The target was a bacterial EndoU nuclease domain-containing protein from Lysinibacillus.

Target sequence: MKKSSKKDEVNALAGLGKVQKFNSRGILMDGNSKTGWQHIDKRHVSGTAATKGTTLFPKHLGEAKIKNLIMESLEKGQLASVNPKDGTMVYKYKPNKYGIDEMTTVVTDNYVIKTSYPTSGKSVITKK

Starting nanobody, numbered sequentially rather than by an antibody scheme: QVQLVESGGGLVQAGGSLRLSCTASGRLSSFTLMAWFRQAPGKERDRVSAINLRSGTTWYHDSVKGRFTISRDNAKNTVYLQMNSLKPEDTAVYYCAALVVSRSAGGERKRYWGQGTQVTVSS

Folding the sequences together gives this model.
């Protein structure tokens, strides 16, 4: 018997709080320490969970602009890879603004945005 | 609009081999990822092996590493799963799945499933 893909997509959202934003390529959830906005914020915005070498979005952007940029990276970005292990998709995007040259957004097989971070740029902060 | 047809299943004794085929109605080059899943009675569907059709990178579940090999033949629009040293616990319906992710902004992302082929491994 074949499982419905819609049921799998709904189950993938369980425990991740509310939808922050979504588009045809991904869903940004409130999330937790590993997935979604809470993960992105603590690791790549506030940096409270960042380790040496972790990149952070420029502080001056604010939360709303960063969320919009993450969704833009999926809308306008290029699919760079698909991990055969779990179907995880990596999108690369060159926003050419905010002092960010390249950013990466990682999406699960069920459309959930796992993480997003700036890869390079003059305003990208690297945790020391 | 994409159709995937599995074949090659059957009954085999433990220690034997089977080769599954998944033939696509479109060209393999239009797919991003092809995977084999299996589902035994009363269990969830599990990913067995996969191949990224852009990079050629493969993946195998630990339970089949060294015994199963995924491969492709672009000329025949077919992905294979060579299953060696089969065990009774490999008994399941095997499904082929394809993922298409458009490179264009705003393009489609869609998964397709085959109908499945039964593999039965007797002791």
């Amino acid at each position: 018997m074949k499982k419905s893909s819609k049921k799998d997509e709904v189950n993938a959202l369980a425990g991740l709080g509310k939808v922050q934003k979504f588009n045809s390529r991904g869903i940004l959830m409130d999330g937790n320490s590993k997935t979604g906005w809470q993960h992105i914020d603590k690791r790549h915005v506030s940096g409270t969970a960042a380790t040496k070498g972790t990149t952070l979005f420029p502080k001056h952007l604010g939360e709303a602009k960063i969320k919009n940029l993450i969704m833009e990276s999926l809308e306008k970005g290029q699919l760079a890879s698909v991990n055969p292990k779990d179907g995880t998709m990596v999108y690369k995007y060159k926003p050419n603004k905010y002092g960010i040259d390249e950013m990466t957004t990682v999406v699960t097989d069920n459309y959930v945005i796992k993480t997003s971070y700036p890869t390079s740029g003059k305003s990208v902060i690297t945790k020391k | 609009q994409v159709q995937l047809v599995e074949s090659g299943g059957g009954l085999v004794q433990a220690g034997g081999s089977l080769r599954l085929s998944c033939t696509a109605s479109g060209r393999l080059s239009s797919f991003t990822l092809m995977a084999w899943f299996r589902q035994a009675p009363g269990k969830e569907r599990d990913r067995v092996s996969a191949i990224n059709l852009r990079s050629g990178t493969t993946w195998y579940h630990d339970s089949v590493k060294g015994r199963f090999t995924i491969s492709r033949d672009n000329a025949k629009n077919t992905v294979y799963l060579q299953m060696n040293s089969l065990k009774p616990e490999d008994t399941a319906v095997y499904y082929c799945a394809a993922l298409v992710v458009s490179r264009s902004a705003g393009g489609e992302r869609k998964r397709y499933w085959g109908q499945g082929t039964q593999v039965t491994v007797s002791s």

All structures and binding effects described here were predicted by computation, and none was measured in an experiment.

The first trial made the swaps R54K in the binder's CDR2 and S104G in its CDR3. R54 had grazed target A80, and the S104 backbone had hydrogen-bonded to target R25. The predicted outcome was no real change in binding, so the starting design remained the incumbent. K54 found no lasting contact and G104 only brushed R25. Binder R109 traded its bond to the R25 backbone for packing against target D109, which may have offset the losses.

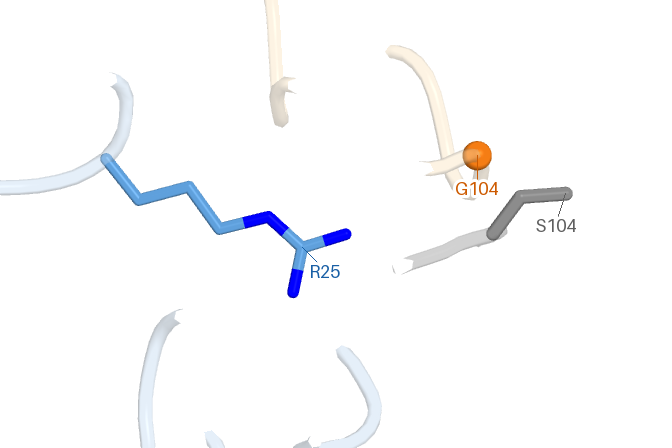
Binder swap S104G beside target R25, with the old side chain in gray, the new one in orange and the target in blue. Throughout, dashed lines are the polar contacts of just the one model drawn; the text follows the consensus of the predictions, so the two can differ.

The second trial combined R54M, at the same position near target A80, with E108S, whose glutamate had no stable partner. Next to the incumbent, this variant was predicted to bind better, and both swaps were carried forward. M54 merely skimmed target L79 and A80, and S108 stayed unengaged. Elsewhere, the binder's G107 backbone gained a hydrogen bond to target R25, R109 exchanged the backbone of R25 for that of target D109, and W113 left target K2. Removing a negative charge may have suited a loop lying near the acidic D109, although neither swap was tested alone.

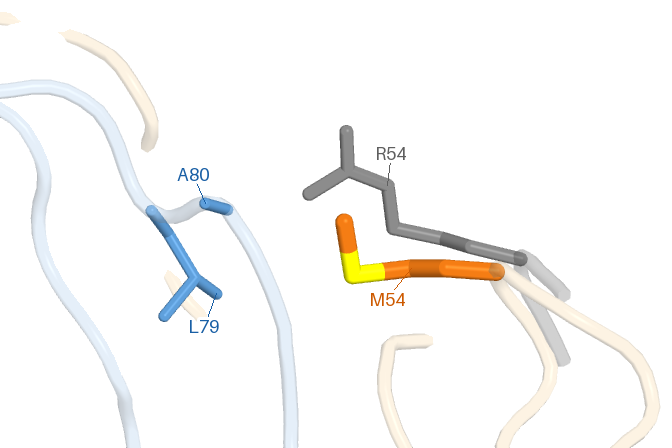
Binder swap R54M with target L79 and A80.

The third trial paired T57S with L99F. T57 had rested against target P84, and L99 against target M89. Following these swaps, the modelled complex showed severely impaired binding, and the incumbent stayed. The variant could not be placed reliably, so its contacts were unknown. Serine may have given up useful methyl packing, or phenylalanine may have crowded the methionine.

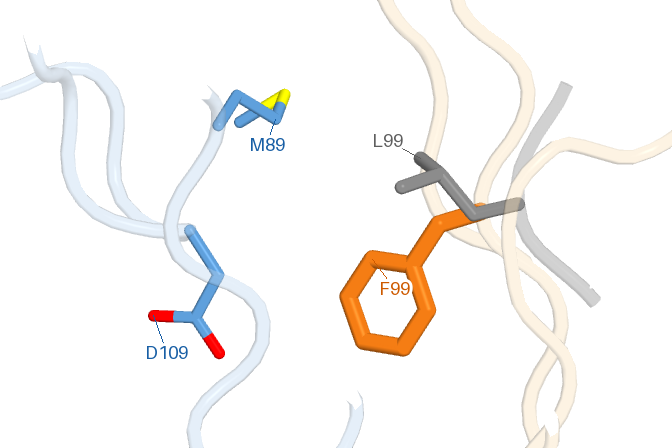
Binder swap L99F with target M89 and D109.

The fourth trial introduced S102N and G106Y. Both original residues had formed backbone hydrogen bonds, S102 with target R25 and G106 with target S24 and E75. In terms of predicted binding, the pair made the binder inferior to the incumbent. N102 kept its bond, but Y106 only grazed S24, and neighbouring G107 lost its bond to R25. This suggested that glycine allowed a close backbone approach that tyrosine hindered.

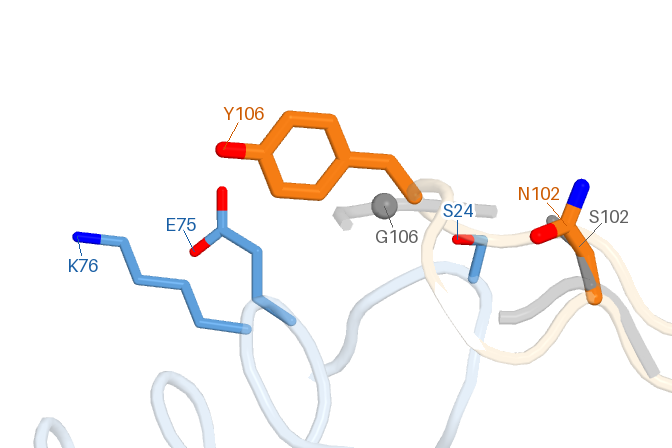
Binder swaps G106Y and S102N with target S24, E75 and K76.

The fifth trial tested M54E with R109L. M54 had lain loosely by target L79 and A80. Binder R109 had packed against target M89, D109 and Y111, bonded to the backbones of T108 and D109, and formed a salt bridge with D109. Computed affinity turned out far lower, with no dependable model of the complex. Leucine could reproduce neither the charge nor the side-chain hydrogen bonds of arginine, a plausible cause, though the added glutamate may have contributed.

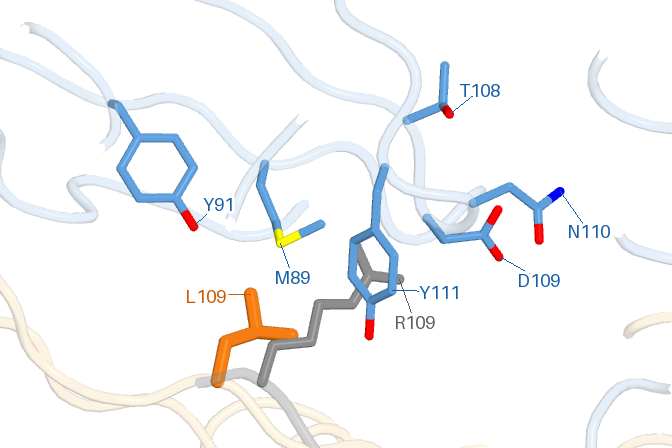
Binder swap R109L among target M89, Y91, T108, D109, N110 and Y111.

The sixth trial made V101G and R111P. V101 had contacted target L79, while binder R111 had held target D109 through a salt bridge and a hydrogen bond to its backbone. The predicted outcome was a large loss of binding, and the binder's position became uncertain. Lost hydrophobic packing, lost charge pairing and the unusual backbone preferences of glycine and proline could each have unsettled CDR3.

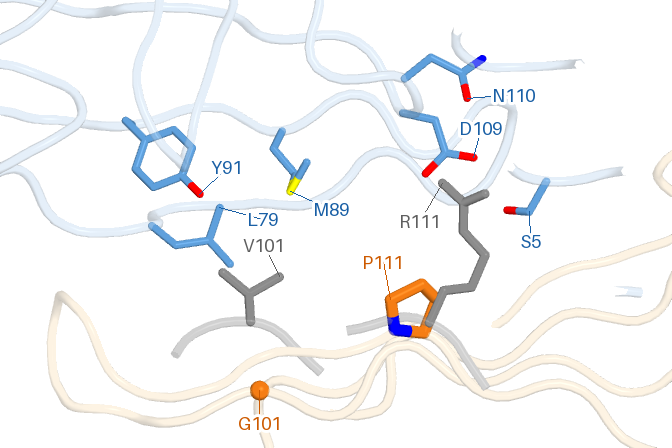
Binder swaps R111P and V101G, overlaid on the incumbent's pose, near target L79, M89, D109 and N110.

The seventh trial changed CDR2 with A50V and N52S. A50 had sat against target P84, and N52 had hydrogen-bonded to the backbone of target V82. Next to the incumbent, the variant was predicted to bind far worse, and no trustworthy arrangement emerged. Branched valine may have been too large for the space beside P84, but its effect could not be separated from that of serine.

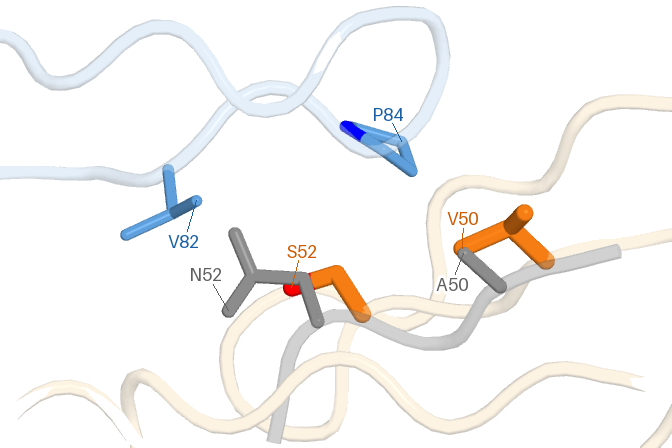
Binder swaps N52S and A50V with target V82 and P84.

The eighth trial joined L33M in CDR1 to S104G. L33 had packed against target V82 and P84, and the S104 backbone had bonded to target R25. Following the swaps, the modelled complex showed greatly impaired binding and no reliable geometry. Since S104G had been tolerated in the first trial, albeit in another background, suspicion fell on methionine, which may have fitted this patch less snugly than branched leucine.

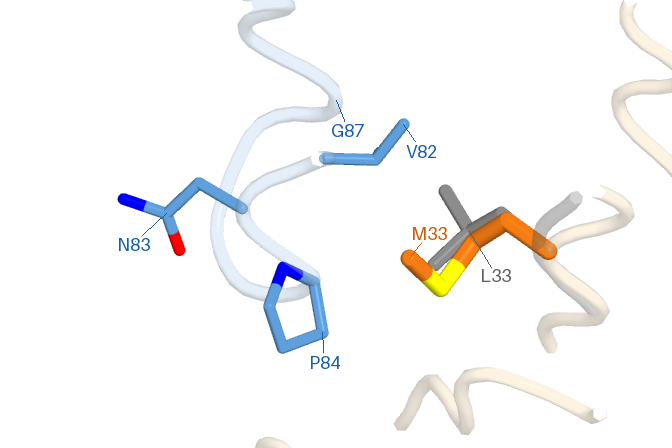
Binder swap L33M, overlaid on the incumbent's pose, with target V82, N83, P84 and G87.

The ninth trial introduced L33Y and T57V. Both original residues had leaned on target P84, and L33 also on V82. In predicted binding, these swaps left the binder far inferior to the incumbent, with its contacts unresolved. Tyrosine may have overfilled the leucine's site, while valine kept the shape of threonine but removed its hydroxyl.

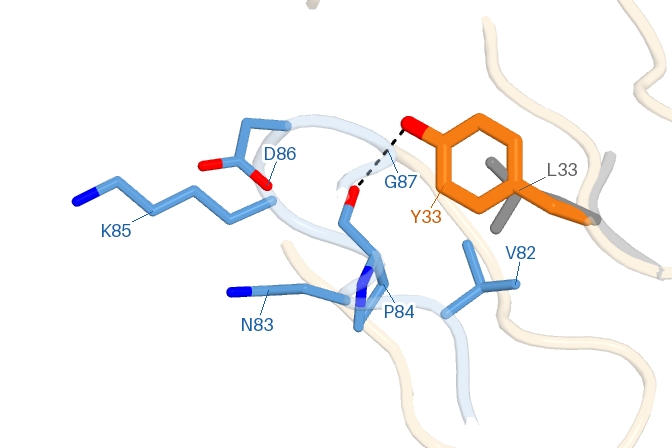
Binder swap L33Y with target residues V82 through G87.

The tenth trial combined G106T with R109Y. The G106 backbone had bonded to target S24 and E75, and binder R109 had paired with target D109 amid contacts to M89, T108 and Y111. Predicted affinity turned out much lower, and the variant found no convincing placement. Tyrosine offered packing surface without a positive charge, and threonine probably restricted the loop, so either could have been responsible.

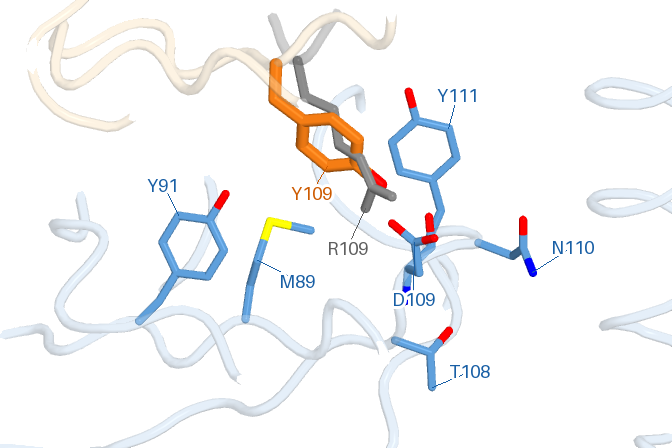
Binder swap R109Y, overlaid on the incumbent's pose, near target M89, T108, D109 and Y111.

The eleventh trial made R103G and G107A. R103 had lightly touched target R25, Q78 and L79, and the G107 backbone had bonded to R25. The predicted outcome was a large gain in binding, and the variant became the incumbent. G103 made no persistent contact, the A107 backbone bonded to target Y111, and the binder shifted on the target. Its F31 gained packing against target L79 and V82, and its framework R47 left a salt bridge with target D109 for the backbone of P84. Binder T32 and V101 lost their packing against V82 and L79, respectively. The benefit seemed to arise from this reseating, which could not be assigned to either swap alone.

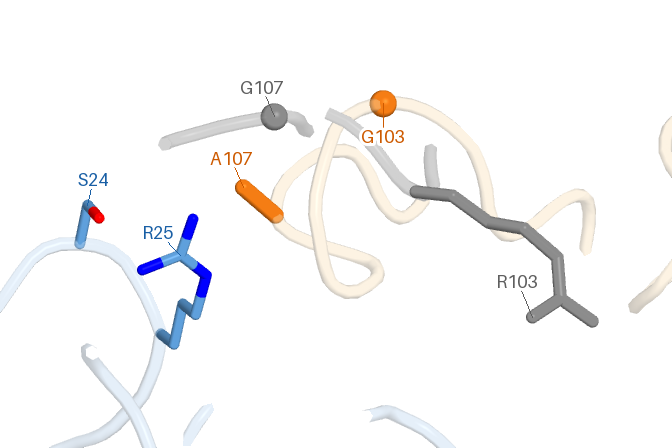
Binder swaps G107A and R103G with target S24 and R25, the previous binder overlaid on the new pose.

The twelfth trial paired R109Y with R111T. In the new pose, binder R109 had packed against target R25, M89, D109 and Y111 and hydrogen-bonded to Y91 and the backbones of R25 and T108. Binder R111 had supplied the salt bridge to D109. Next to the incumbent, the variant was expected to bind far worse, and its contacts could not be established. Removing both arginines probably dismantled the polar network around D109.

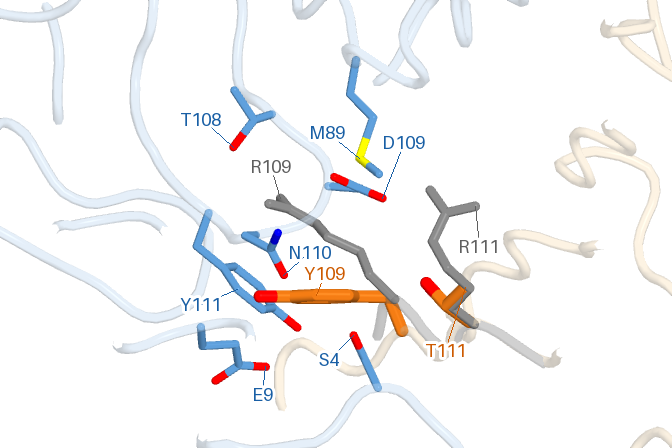
Binder swaps R109Y and R111T, overlaid on the incumbent's pose, near target M89, T108, D109 and Y111.

The thirteenth trial tested L33P and T57N. L33 had covered target V82, N83 and P84, with T57 also against P84. Following these swaps, the complex showed sharply impaired binding in the prediction and had no well-defined structure. Proline may have distorted the backbone while shrinking the hydrophobic contact, and asparagine may have been too polar a partner for the P84 ring.

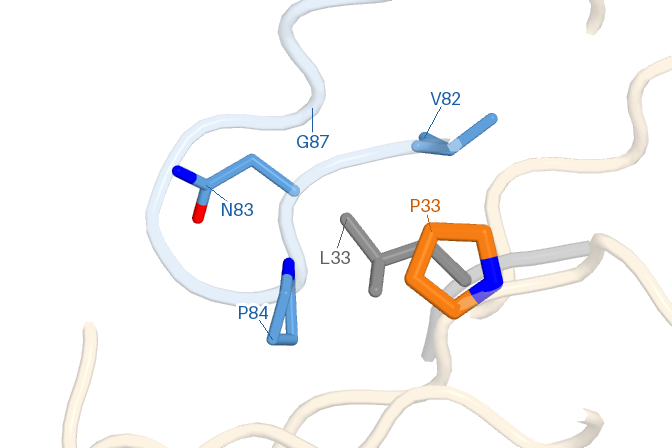
Binder swap L33P with target V82, N83, P84 and G87.

The fourteenth trial introduced N52W and A105Q. N52 had bonded to the backbone of target V82, while A105 had packed against target R25 and bonded through its own backbone to target Y91. In terms of predicted binding, the pair made the binder superior to the incumbent, and both swaps were kept. W52 gave up the hydrogen bond and lay against target S81. Q105 retained the alanine's contacts, adding packing against target Q78 and a hydrogen bond to the L79 backbone. Both larger side chains apparently reached unused surface, though their separate contributions were unknown.

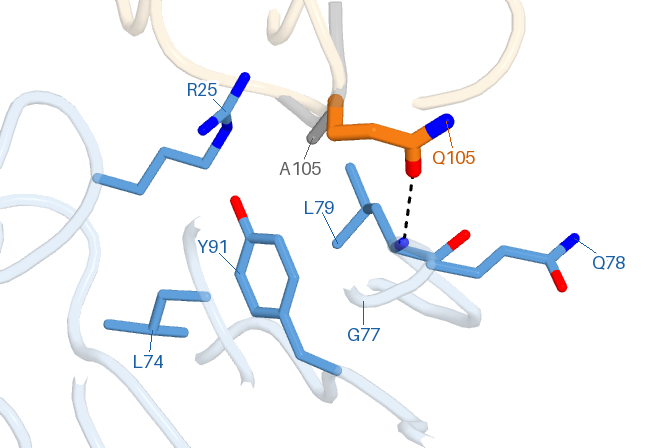
Binder swap A105Q with target R25, L74, G77, Q78, L79 and Y91.

The fifteenth trial made S108E and R111D. S108 had only brushed target Y111, whereas binder R111 had formed a salt bridge with target D109 and hydrogen bonds to its backbone and to N110. Computed affinity turned out far lower, without a credible bound arrangement. Because S108E merely restored the starting residue, the likelier cause was charge reversal, which would have set aspartate against aspartate.

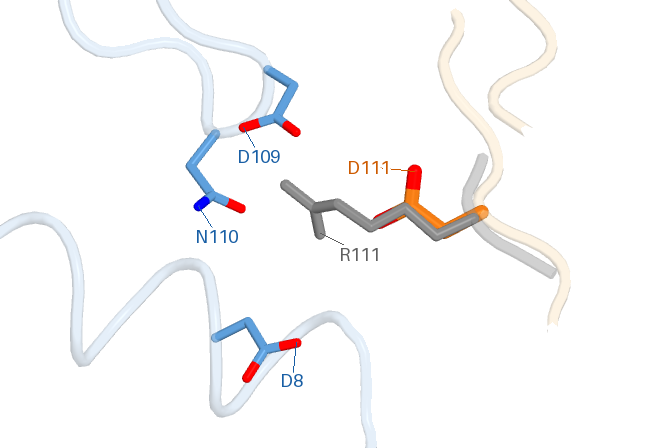
Binder swap R111D, overlaid on the incumbent's pose, with target D8, D109 and N110.

The sixteenth trial combined L99P with R111Y. L99 had by then come to rest against target D109, and binder R111 had engaged D109 and N110. The predicted outcome was a heavy loss of binding, leaving the new contacts undetermined. Tyrosine could not preserve the salt bridge, and proline may have deformed the base of CDR3.

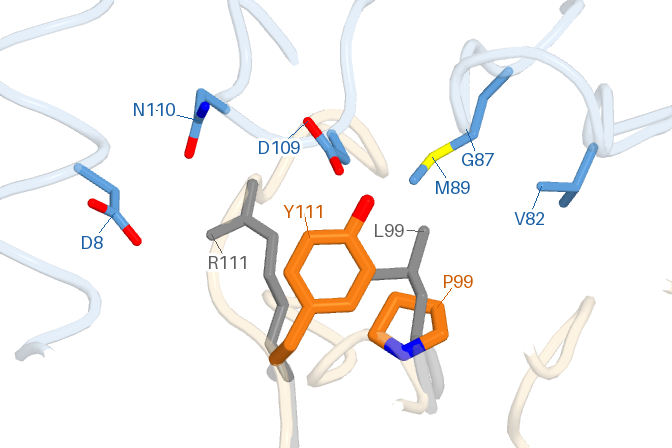
Binder swaps R111Y and L99P, overlaid on the incumbent's pose, near target V82, M89, D109 and N110.

The seventeenth trial paired A50W with L99I, replacing residues that had packed against target P84 and D109, respectively. Next to the incumbent, this variant was predicted to bind much worse, and its orientation was unclear. As with valine earlier, a larger residue at binder position 50 may have crowded P84, although the altered branching of isoleucine could also have mattered.

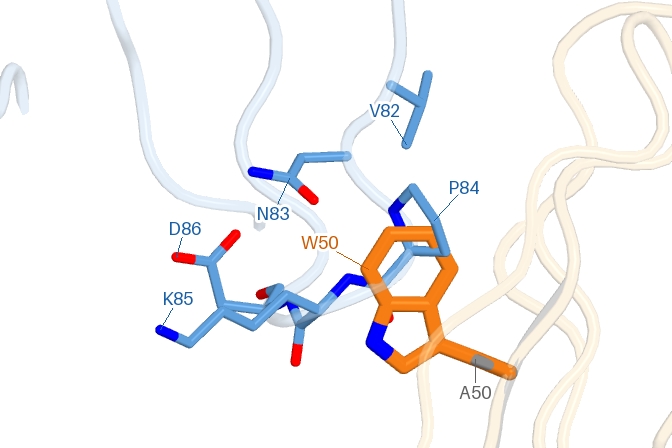
Binder swap A50W, overlaid on the incumbent's pose, with target residues V82 through D86.

The eighteenth trial tested R109G and R111K. Binder R109 had contacted target R25, M89, Y91, T108, D109 and Y111, and binder R111 had bonded to D109 and N110. Following the swaps, the modelled complex showed severely impaired binding, with no secure position for the binder. Glycine removed an extensively engaged side chain, and keeping a positive charge through lysine was evidently not enough to preserve the interface. Whether lysine alone would have been tolerated remained open.

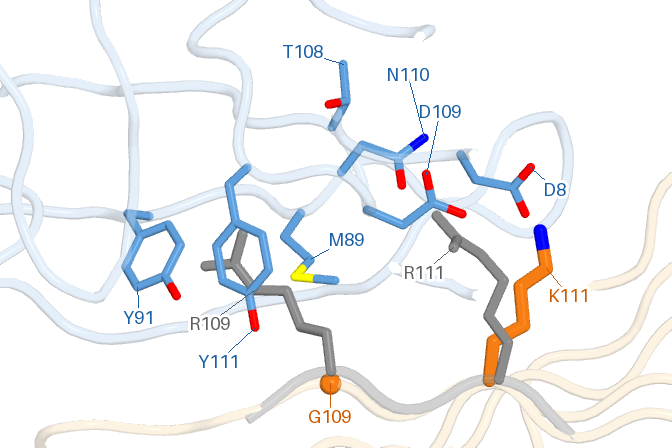
Binder swaps R109G and R111K, overlaid on the incumbent's pose, near target M89, Y91, D109, N110 and Y111.

The best design overall came from the fourteenth trial and carried N52W, R54M, R103G, A105Q, G107A and E108S. It was predicted to bind far better than the starting nanobody, and its interface was modelled with confidence.

Final sequence: QVQLVESGGGLVQAGGSLRLSCTASGRLSSFTLMAWFRQAPGKERDRVSAIWLMSGTTWYHDSVKGRFTISRDNAKNTVYLQMNSLKPEDTAVYYCAALVVSGSQGASRKRYWGQGTQVTVSS

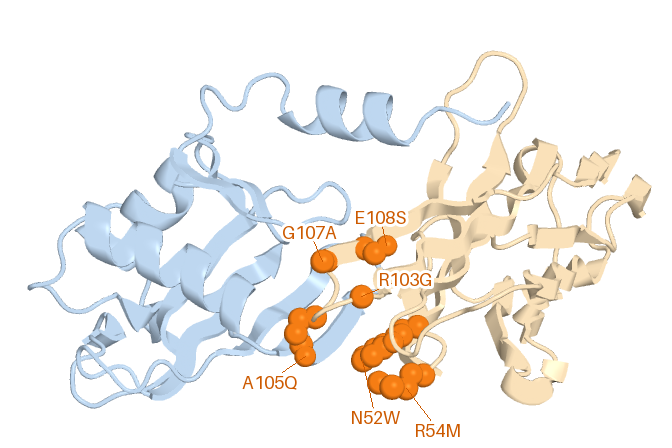
The whole final complex, with the target in pale blue, the binder in pale orange and the side chains that differ from the start as orange spheres.

Taken together, the predictions favored close, largely nonpolar packing along the target stretch from L79 to K85. Binder F31 lay across L79 to V82 and W52 against S81, while L33, A50, T57 and W59 gathered around target P84 and R47 bonded to the backbones of P84 and K85. There was room for an aromatic side chain at binder position 52, but the fit around P84 appeared to call for leucine at 33, a small alanine at 50 and threonine at 57. In CDR3, the predictions favored aliphatic L99 and V101 against target D109 and M89, and arginines at 109 and 111, the former to pack and hydrogen-bond among target R25, M89, Y91 and Y111, the latter to pair with D109. They also favored mostly small residues in the intervening loop, with backbone bonds from binder S104 to target R25 and from A107 to target Y111, plus a glutamine at 105 long enough to reach the L79 backbone.

The changes to avoid were replacing either arginine, placing negative charge near target D109, altering the residues around P84, exchanging binder L99 or trimming V101, and adding bulk at binder G106. Because every trial changed two residues at once, these preferences remained inferences from paired swaps.